Our target is shikimate kinase from Mucilaginibacter, possibly just one domain of it: MKIFIIGFMGCGKTTWGRKLANHLGFEFMDLDHVFEAKAGMPITEYFTANGQDAFREMESSILKETDYPENVVVSTGGGLPCFFDNMTWMNANGQSLYIKLSPKTLAERLDKGKTTRPLF

Our starting binder is a nanobody, numbered sequentially along its chain: EVQLVESGGGLVQPGGSLRLSCAASGGTISNYIMGWFRQAPGKEREFVAAIAVSKGNTAYADSVKGRFTISADNSKNTAYLQMNSLKPEDTAVYYCAKISDELGFDWGQGTLVTVSS

The two are predicted to dock like this:
């Protein structure tokens, strides 16, 4: 089972995705980390050197060509679903999970006196 | 907000079978991941099985693989766990969960399964 975590930047995708993977006994992958490892540089430097089109092409290739474990939670880049057929590809190759909470709302929910829904 | 109600727990002899149900209300299970977890006395809660409801993809803990089958019925808004070849080690409270888009699980109340001679 592949689970793709989708949400805007700073929504806690990596933190939440890692906790979910641990709870299920699944592997965890961060595609931004896979990108930076392949590029040999931070994403911000890659953008400066190569521009958005080259970044989005490499990001899409990493999404589709990565050799995923059988059971994995995958944290995606904030803009990744908006480009090429990436969203269609993720829906065909796994289960997408959208994070709708803002960082502010997440911080409020981590206050133990105010939430009835445990994170895990 | 979804509410999950487990049923089908009870006392069974080793080698027996039980079918657990998880009825959801106040929200759909369609397009979500439903899971089963269990907690034995004095142990941490552990993963048992999950299903991507609309896609039908499943995952199992190694300890239950080949003995347990997770399924879902969208028309009844219900997930199931078929437990076959039950062992004393399967004795636990079984919890249904829906993976929330609000960063967590929605949990049921649990149903007790006791496997004993």
């Amino acid at each position: 089972m592949k689970i793709f975590i989708i949400g805007f930047m700073g929504c806690g995708k990596t933190t939440w995705g890692r906790k979910l993977a641990n709870h299920l006994g699944f592997e965890f992958m961060d595609l931004d980390h896979v990108f930076e490892a392949k590029a040999g540089m931070p994403i911000t430097e890659y953008f400066t050197a190569n521009g958005q089109d080259a970044f989005r092409e490499m990001e899409s290739s990493i999404l589709k060509e990565t050799d995923y474990p059988e059971n994995v939670v995958v944290s995606t880049g904030g803009g990744l679903p908006c480009f090429f057929d990436n969203m269609t590809w993720m829906n065909a190759n796994g289960q997408s999970l959208y994070i709708k909470l803002s960082p502010k709302t997440l911080a409020e929910r981590l206050d133990k006196g105010k939430t009835t829904r445990p994170l895990f | 907000e979804v509410q999950l109600v487990e049923s089908g727990g009870g006392l069974v002899q080793p080698g027996g079978s039980l079918r657990l149900s998880c009825a959801a209300s106040g929200g759909t299970i369609s397009n979500y991941i439903m899971g089963w977890f269990r907690q034995a006395p004095g142990k941490e809660r552990e993963f048992v099985a999950a299903i991507a409801v609309s896609k039908g993809n499943t995952a199992y803990a190694d300890s239950v693989k080949g003995r347990f089958t997770i399924s879902a019925d969208n028309s009844k808004n219900t997930a199931y766990l078929q437990m076959n070849s039950l062992k004393p080690e399967d004795t636990a409270v079984y919890y249904c969960a829906k993976i929330s888009d609000e960063l967590g699980f929605d949990w049921g109340q649990g149903t007790l399964v006791t496997v004993s001679s």

The site combines a helical face, with the target's Trp16, Leu20, His23 and Leu24, and strands carrying Ile3 and Gln95 through Ile99. Arg109 and Phe120 lie along its margin. The binder brings all three CDR loops and some framework to this surface. Every structure and binding outcome here is computed, not measured. Each variant is compared with the baseline, the best design so far.

We begin in CDR2 with Ile51 to Asp, and this binder is predicted to stick to the target about as well as the baseline. Either side chain only grazes the target's Met1, which may be why a charge is tolerated. Neighboring contacts shift, with gains at the target's Met1 and Leu119 and losses at Gln95 and Leu20. We keep Ile51.

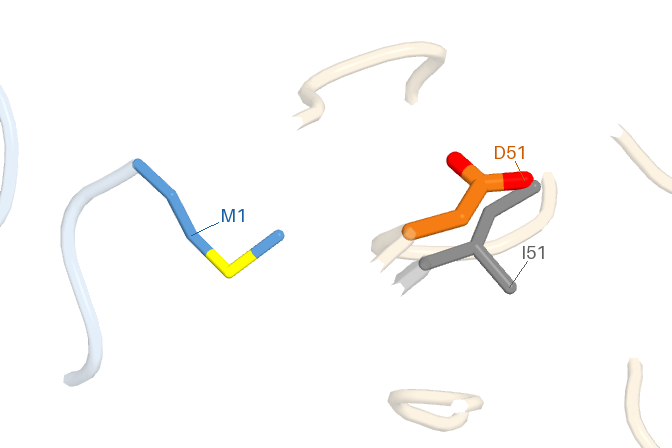
Ile51 to Asp beside the target's Met1, with the old side chain gray, the new one orange and target residues blue, as in all the close-ups. These views use one predicted model apiece and draw its polar contacts as dashes; the discussion ignores those that don't recur across predictions.

The binder bearing Asn57 to Met, also in CDR2, engages the target more tightly in the prediction. Asparagine hardly reaches the target's Met1, whereas methionine lies against its Gly94 and Gln95. A longer, flexible, nonpolar side chain seems to cover surface that the short amide leaves unused. Met57 joins the baseline.

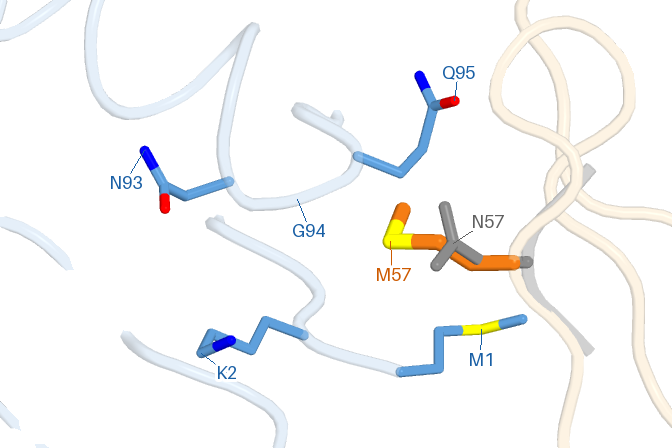
Asn57 to Met, with the target's Met1, Gly94 and Gln95.

Moving to CDR3, with Leu103 to Ile, predicted binding stays level. Leucine nestles against the target's Trp16, Ile99, Leu101 and Arg109, and isoleucine keeps all but the arginine contact. This hydrophobic patch apparently accepts either branching pattern. Leucine stays.

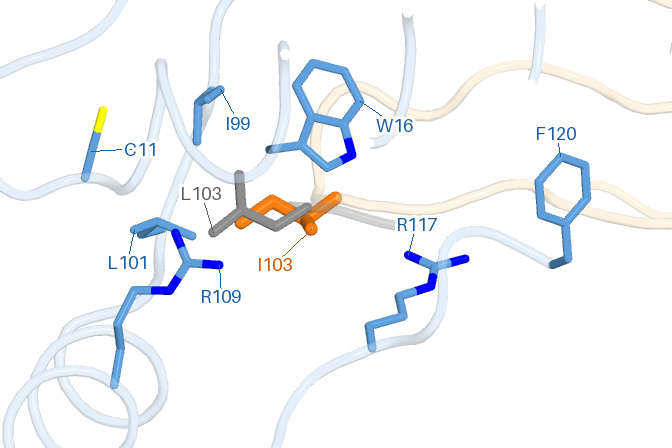
Leu103 to Ile, with the target's Trp16, Ile99, Leu101 and Arg109.

Back in CDR2, Ala52 to Asn gives a binder expected to stick far worse than the baseline. Alanine rests against the target's Gln95, and asparagine keeps that contact and even adds a hydrogen bond. But the binder's Met57 loses Gln95, and CDR3 loses packing against the target's Trp16 and Leu101. The larger residue probably crowds a close fit, so a new hydrogen bond can come at a steep price.

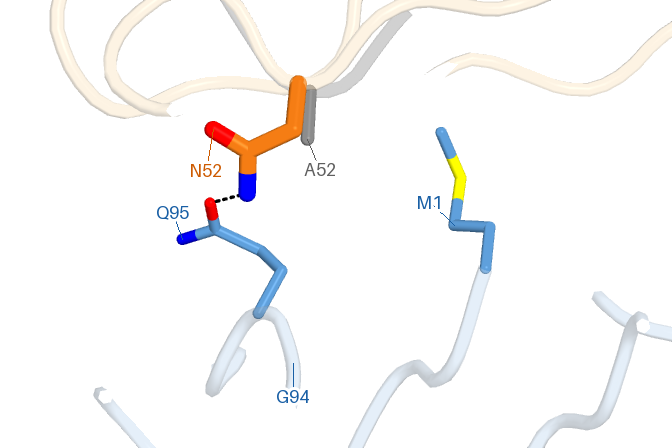
Ala52 to Asn, with the target's Met1, Gly94 and Gln95.

With Glu102 to Phe in CDR3, the modelled binder engages the target about as tightly as the baseline does. A backbone hydrogen bond to the target's Arg109 gives way to one with Trp16, and the new ring leans on that tryptophan. Meanwhile, the binder's Ile99 and Leu103 both lose Trp16. It looks like an exchange of contacts with little net benefit, and we keep the glutamate.

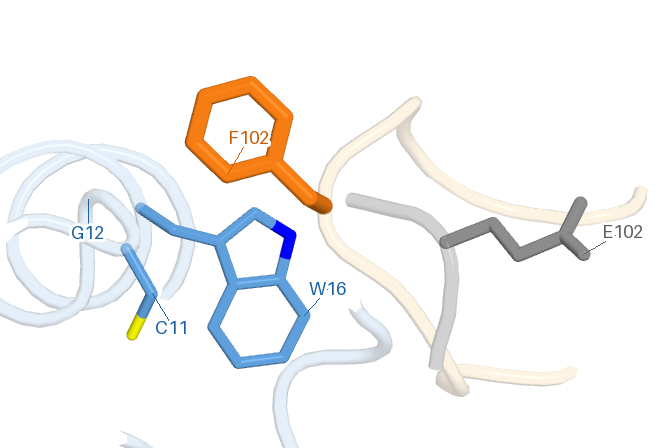
Glu102 to Phe near the target's Cys11, Gly12 and Trp16, with the old binder laid onto the new pose.

Given Leu103 to Asp, computed binding drops. Where leucine meets the target's Trp16, Ile99, Leu101 and Arg109, aspartate finds no lasting partner. Set this beside the isoleucine variant, and the likely requirement is a hydrophobic side chain: a carboxylate is costly to pull from water onto a greasy surface.

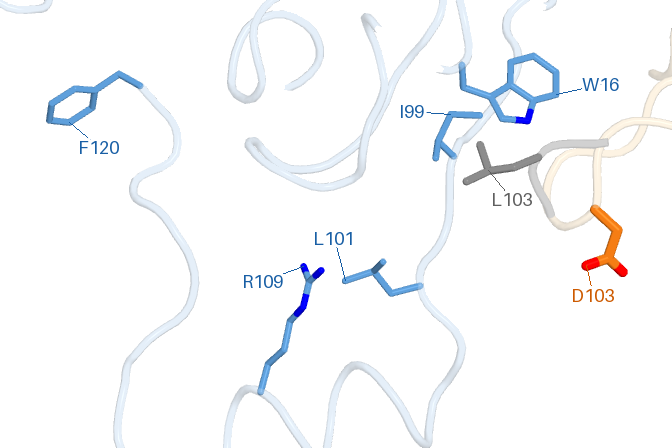
Leu103 to Asp, with the target's Trp16, Ile99, Leu101 and Arg109.

Two places along, the binder bearing Phe105 to Tyr is predicted to stick worse than the baseline. Both rings sit against the target's Leu20 and Phe120, so the contacts do not explain the difference. Perhaps the added hydroxyl is poorly accommodated among nonpolar neighbors.

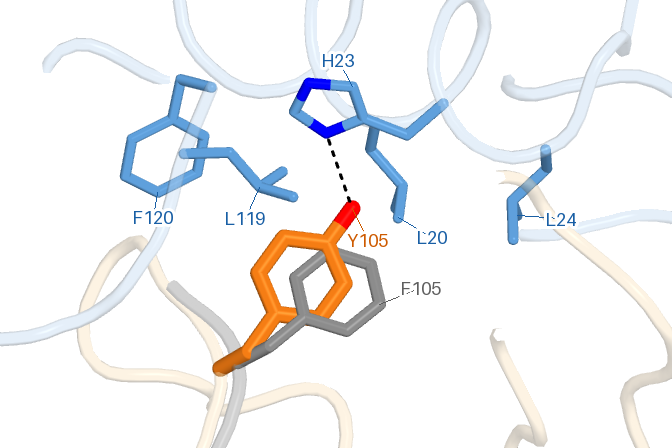
Phe105 to Tyr, with the target's Leu20, His23 and Phe120.

Ser54 to Asn, in CDR2, leaves the binder engaging the target about as tightly as the baseline in the model. Serine only brushes the target's Gln95, and asparagine makes no consistent contact. There seems to be little at stake here, and serine remains.

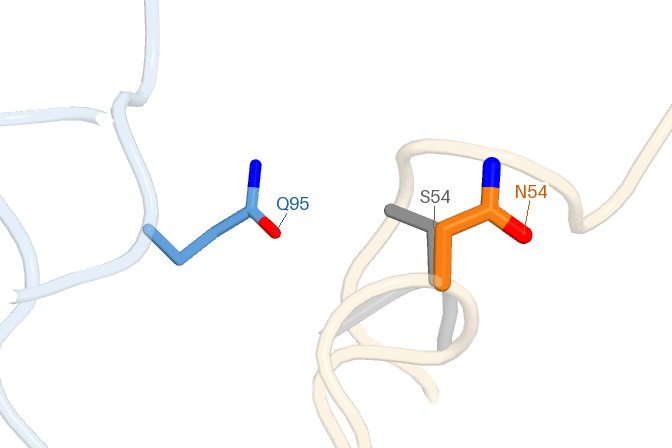
Ser54 to Asn beside the target's Gln95.

With Gly104 to Thr in CDR3, predicted binding rises. Glycine merely skims the target's Trp16, Leu119 and Phe120, while threonine forms a hydrogen bond with Arg109. The rest of the loop also adjusts. The binder's Asp101 gives up its salt bridge to the target's Lys100, but now packs against Tyr98 and hydrogen-bonds to its backbone. The binder's Glu102 pairs with that same tyrosine, backbone to backbone. Some packing on the target's Trp16 and Leu101 is lost.

Threonine allows fewer backbone shapes than glycine, so it may both supply a polar contact and settle the loop along the target's strand. Thr104 joins Met57 in the baseline.

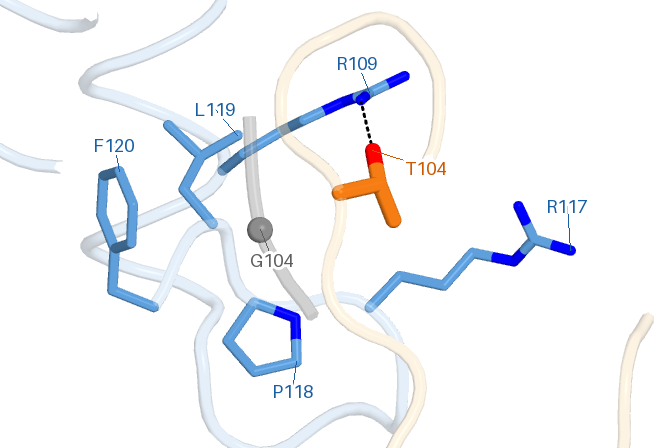
Gly104 to Thr, with the target's Arg109, Leu119 and Phe120.

Turning to CDR1, the binder bearing Tyr32 to Leu is expected to stick worse than this new baseline. Tyrosine scarcely meets the target's Gln95, and leucine has no stable contact. The telling changes are elsewhere: the binder's Asn31 loses its backbone hydrogen bond to Gln95, and its Asp101 and Glu102 lose theirs to the target's Tyr98. Tyr32 may be supporting the binder's own loops.

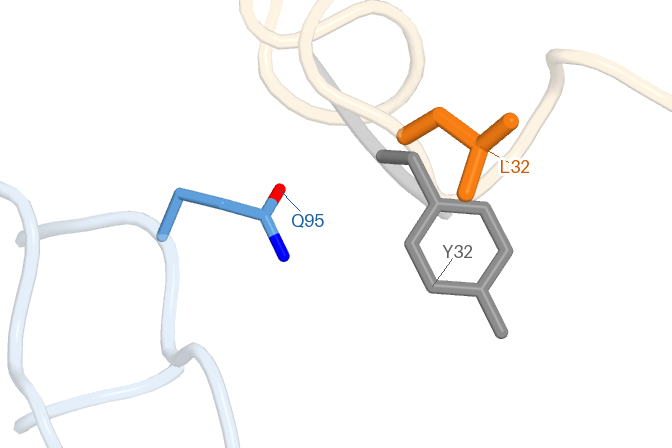
Tyr32 to Leu beside the target's Gln95.

At the same position, Tyr32 to Asp is modelled to engage the target less tightly than the baseline does. Aspartate has no persistent target contact either. Again the binder's Asp101 loses its hydrogen bond to the target's Tyr98, and Glu102 loses contacts with the target's Ile99 and Lys100. A nonpolar and a charged replacement both disturb CDR3, which suggests that the aromatic side chain helps position it.

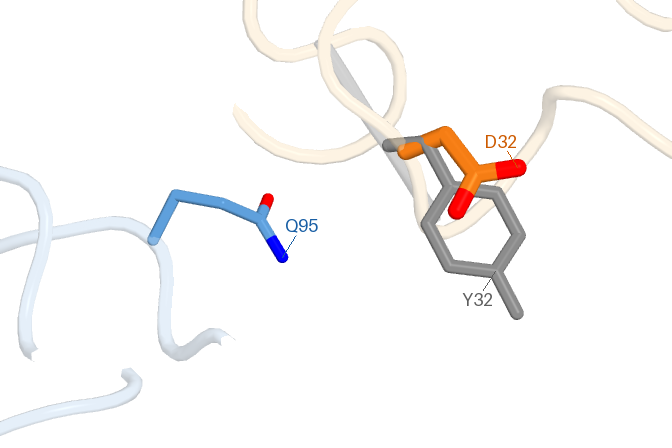
Tyr32 to Asp beside the target's Gln95.

Next door, given Asn31 to Gln, computed binding holds steady. The hydrogen bond to the target's Gln95 comes from the binder's backbone and survives, so lengthening the side chain plausibly changes little. We retain Asn31.

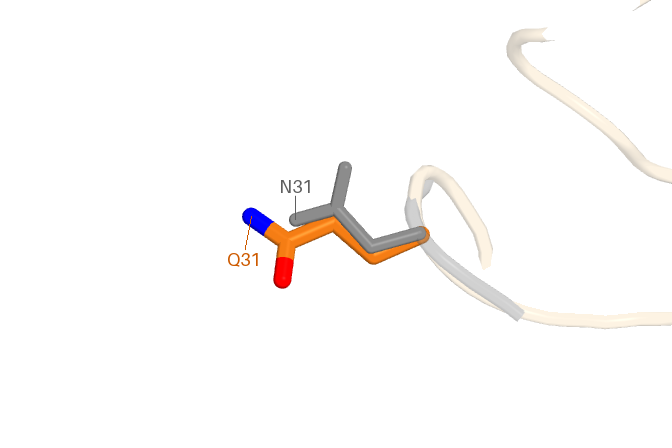
Ser100's counterpart in scale aside, this close-up shows Asn31 to Gln, with no target residue close enough to be drawn.

The binder bearing Ser100 to Pro, in CDR3, is predicted to stick worse than the baseline. Serine has only a glancing contact with the target's Leu97. Proline gains packing on its Trp16, and the binder's Ile33 picks up Leu97. However, the binder's Asp101 and Glu102 lose their hold on the target's Tyr98. Proline's ring restricts the backbone, and here it probably bends the loop away from that strand pairing.

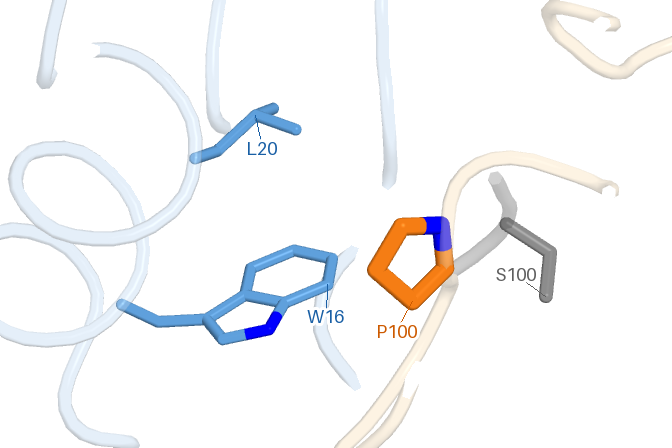
Ser100 to Pro near the target's Trp16 and Leu20, with the old binder laid onto the new pose.

With Asn31 to Pro, the binder is expected to engage the target about as tightly as the baseline does. The backbone hydrogen bond to the target's Gln95 persists. Proline has no amide hydrogen to donate, so the carbonyl presumably does the work. As with glutamine, the side chain seems secondary, and the baseline is unchanged.

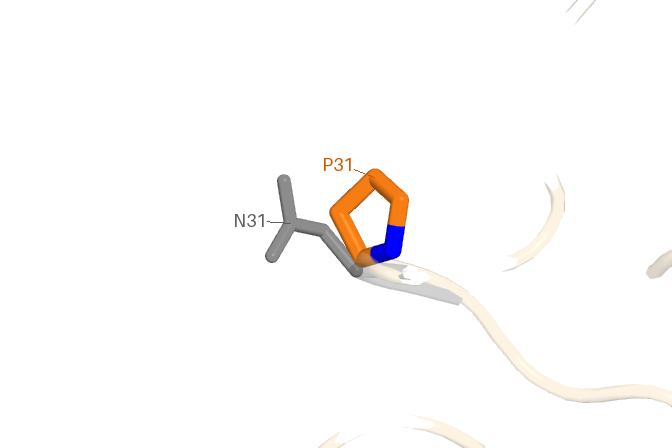
Asn31 to Pro, with no target residue near enough to be drawn.

Given Phe105 to Leu, predicted binding stays level. Phenylalanine now contacts the target's Leu20, His23 and Phe120, and leucine keeps only Phe120, while the binder's Leu103 gains a contact with the target's Ile5. A smaller hydrophobic residue appears sufficient, though it offers no advantage, and phenylalanine stays.

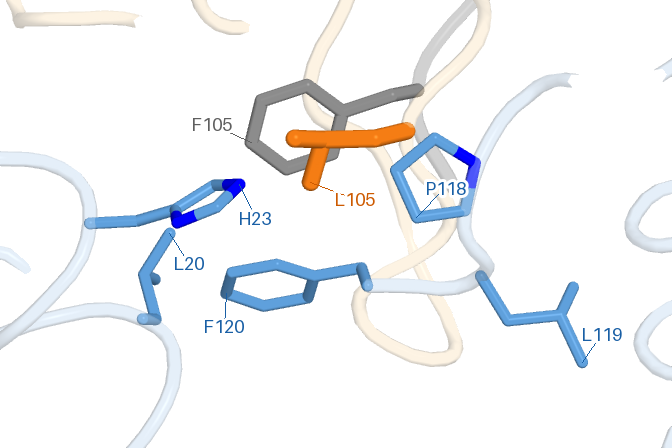
Phe105 to Leu, with the target's Leu20, His23 and Phe120.

The binder bearing Phe105 to Lys sticks worse than the baseline in the prediction. Packing on the target's Leu20, His23 and Phe120 disappears, and the lysine's positive charge lands near the target's Arg109, where repulsion is likely. The binder's Asp101 and Glu102 also lose their hydrogen bonds to the target's Tyr98. Taken with tyrosine and leucine, this suggests that position 105 prefers a purely nonpolar side chain.

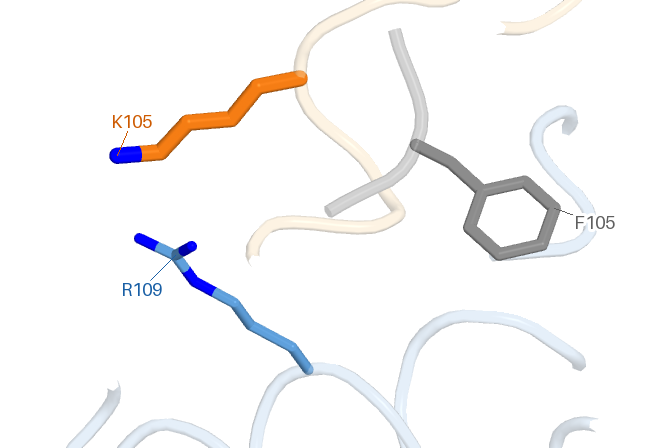
Phe105 to Lys near the target's Arg109, with the old binder laid onto the new pose.

The best design overall carries Asn57 to Met and Gly104 to Thr. It is predicted to bind far better than the starting nanobody, with a confidently modelled interface: EVQLVESGGGLVQPGGSLRLSCAASGGTISNYIMGWFRQAPGKEREFVAAIAVSKGMTAYADSVKGRFTISADNSKNTAYLQMNSLKPEDTAVYYCAKISDELTFDWGQGTLVTVSS

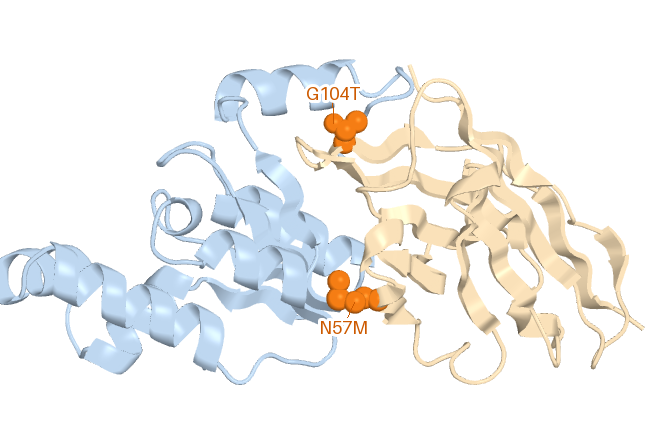
The final complex, with the target pale blue, the binder pale orange and the side chains that differ from the start as orange spheres.

So what does this target want? The predictions favor hydrophobic side chains at binder positions 103 and 105: leucine or isoleucine against the target's Trp16 and Ile99, and phenylalanine or leucine against its Phe120. Between them, they favor threonine at 104, reaching the target's Arg109, with binder residues 101 and 102 hydrogen-bonded along the target's strand at Tyr98. Around the target's Gln95, they favor a small alanine at binder position 52 and methionine at 57. The binder's Ile33 packs there too, and its Phe37 and Phe47 cover the target's Leu24, although these go untested.

The predictions argue against aspartate at binder position 103, a hydroxyl or positive charge at 105, added polar bulk at 52 and proline at 100. They also favor keeping Tyr32, despite its slight direct contact. Binder positions 31, 51 and 54 tolerate the substitutions tried, but none brings a predicted gain.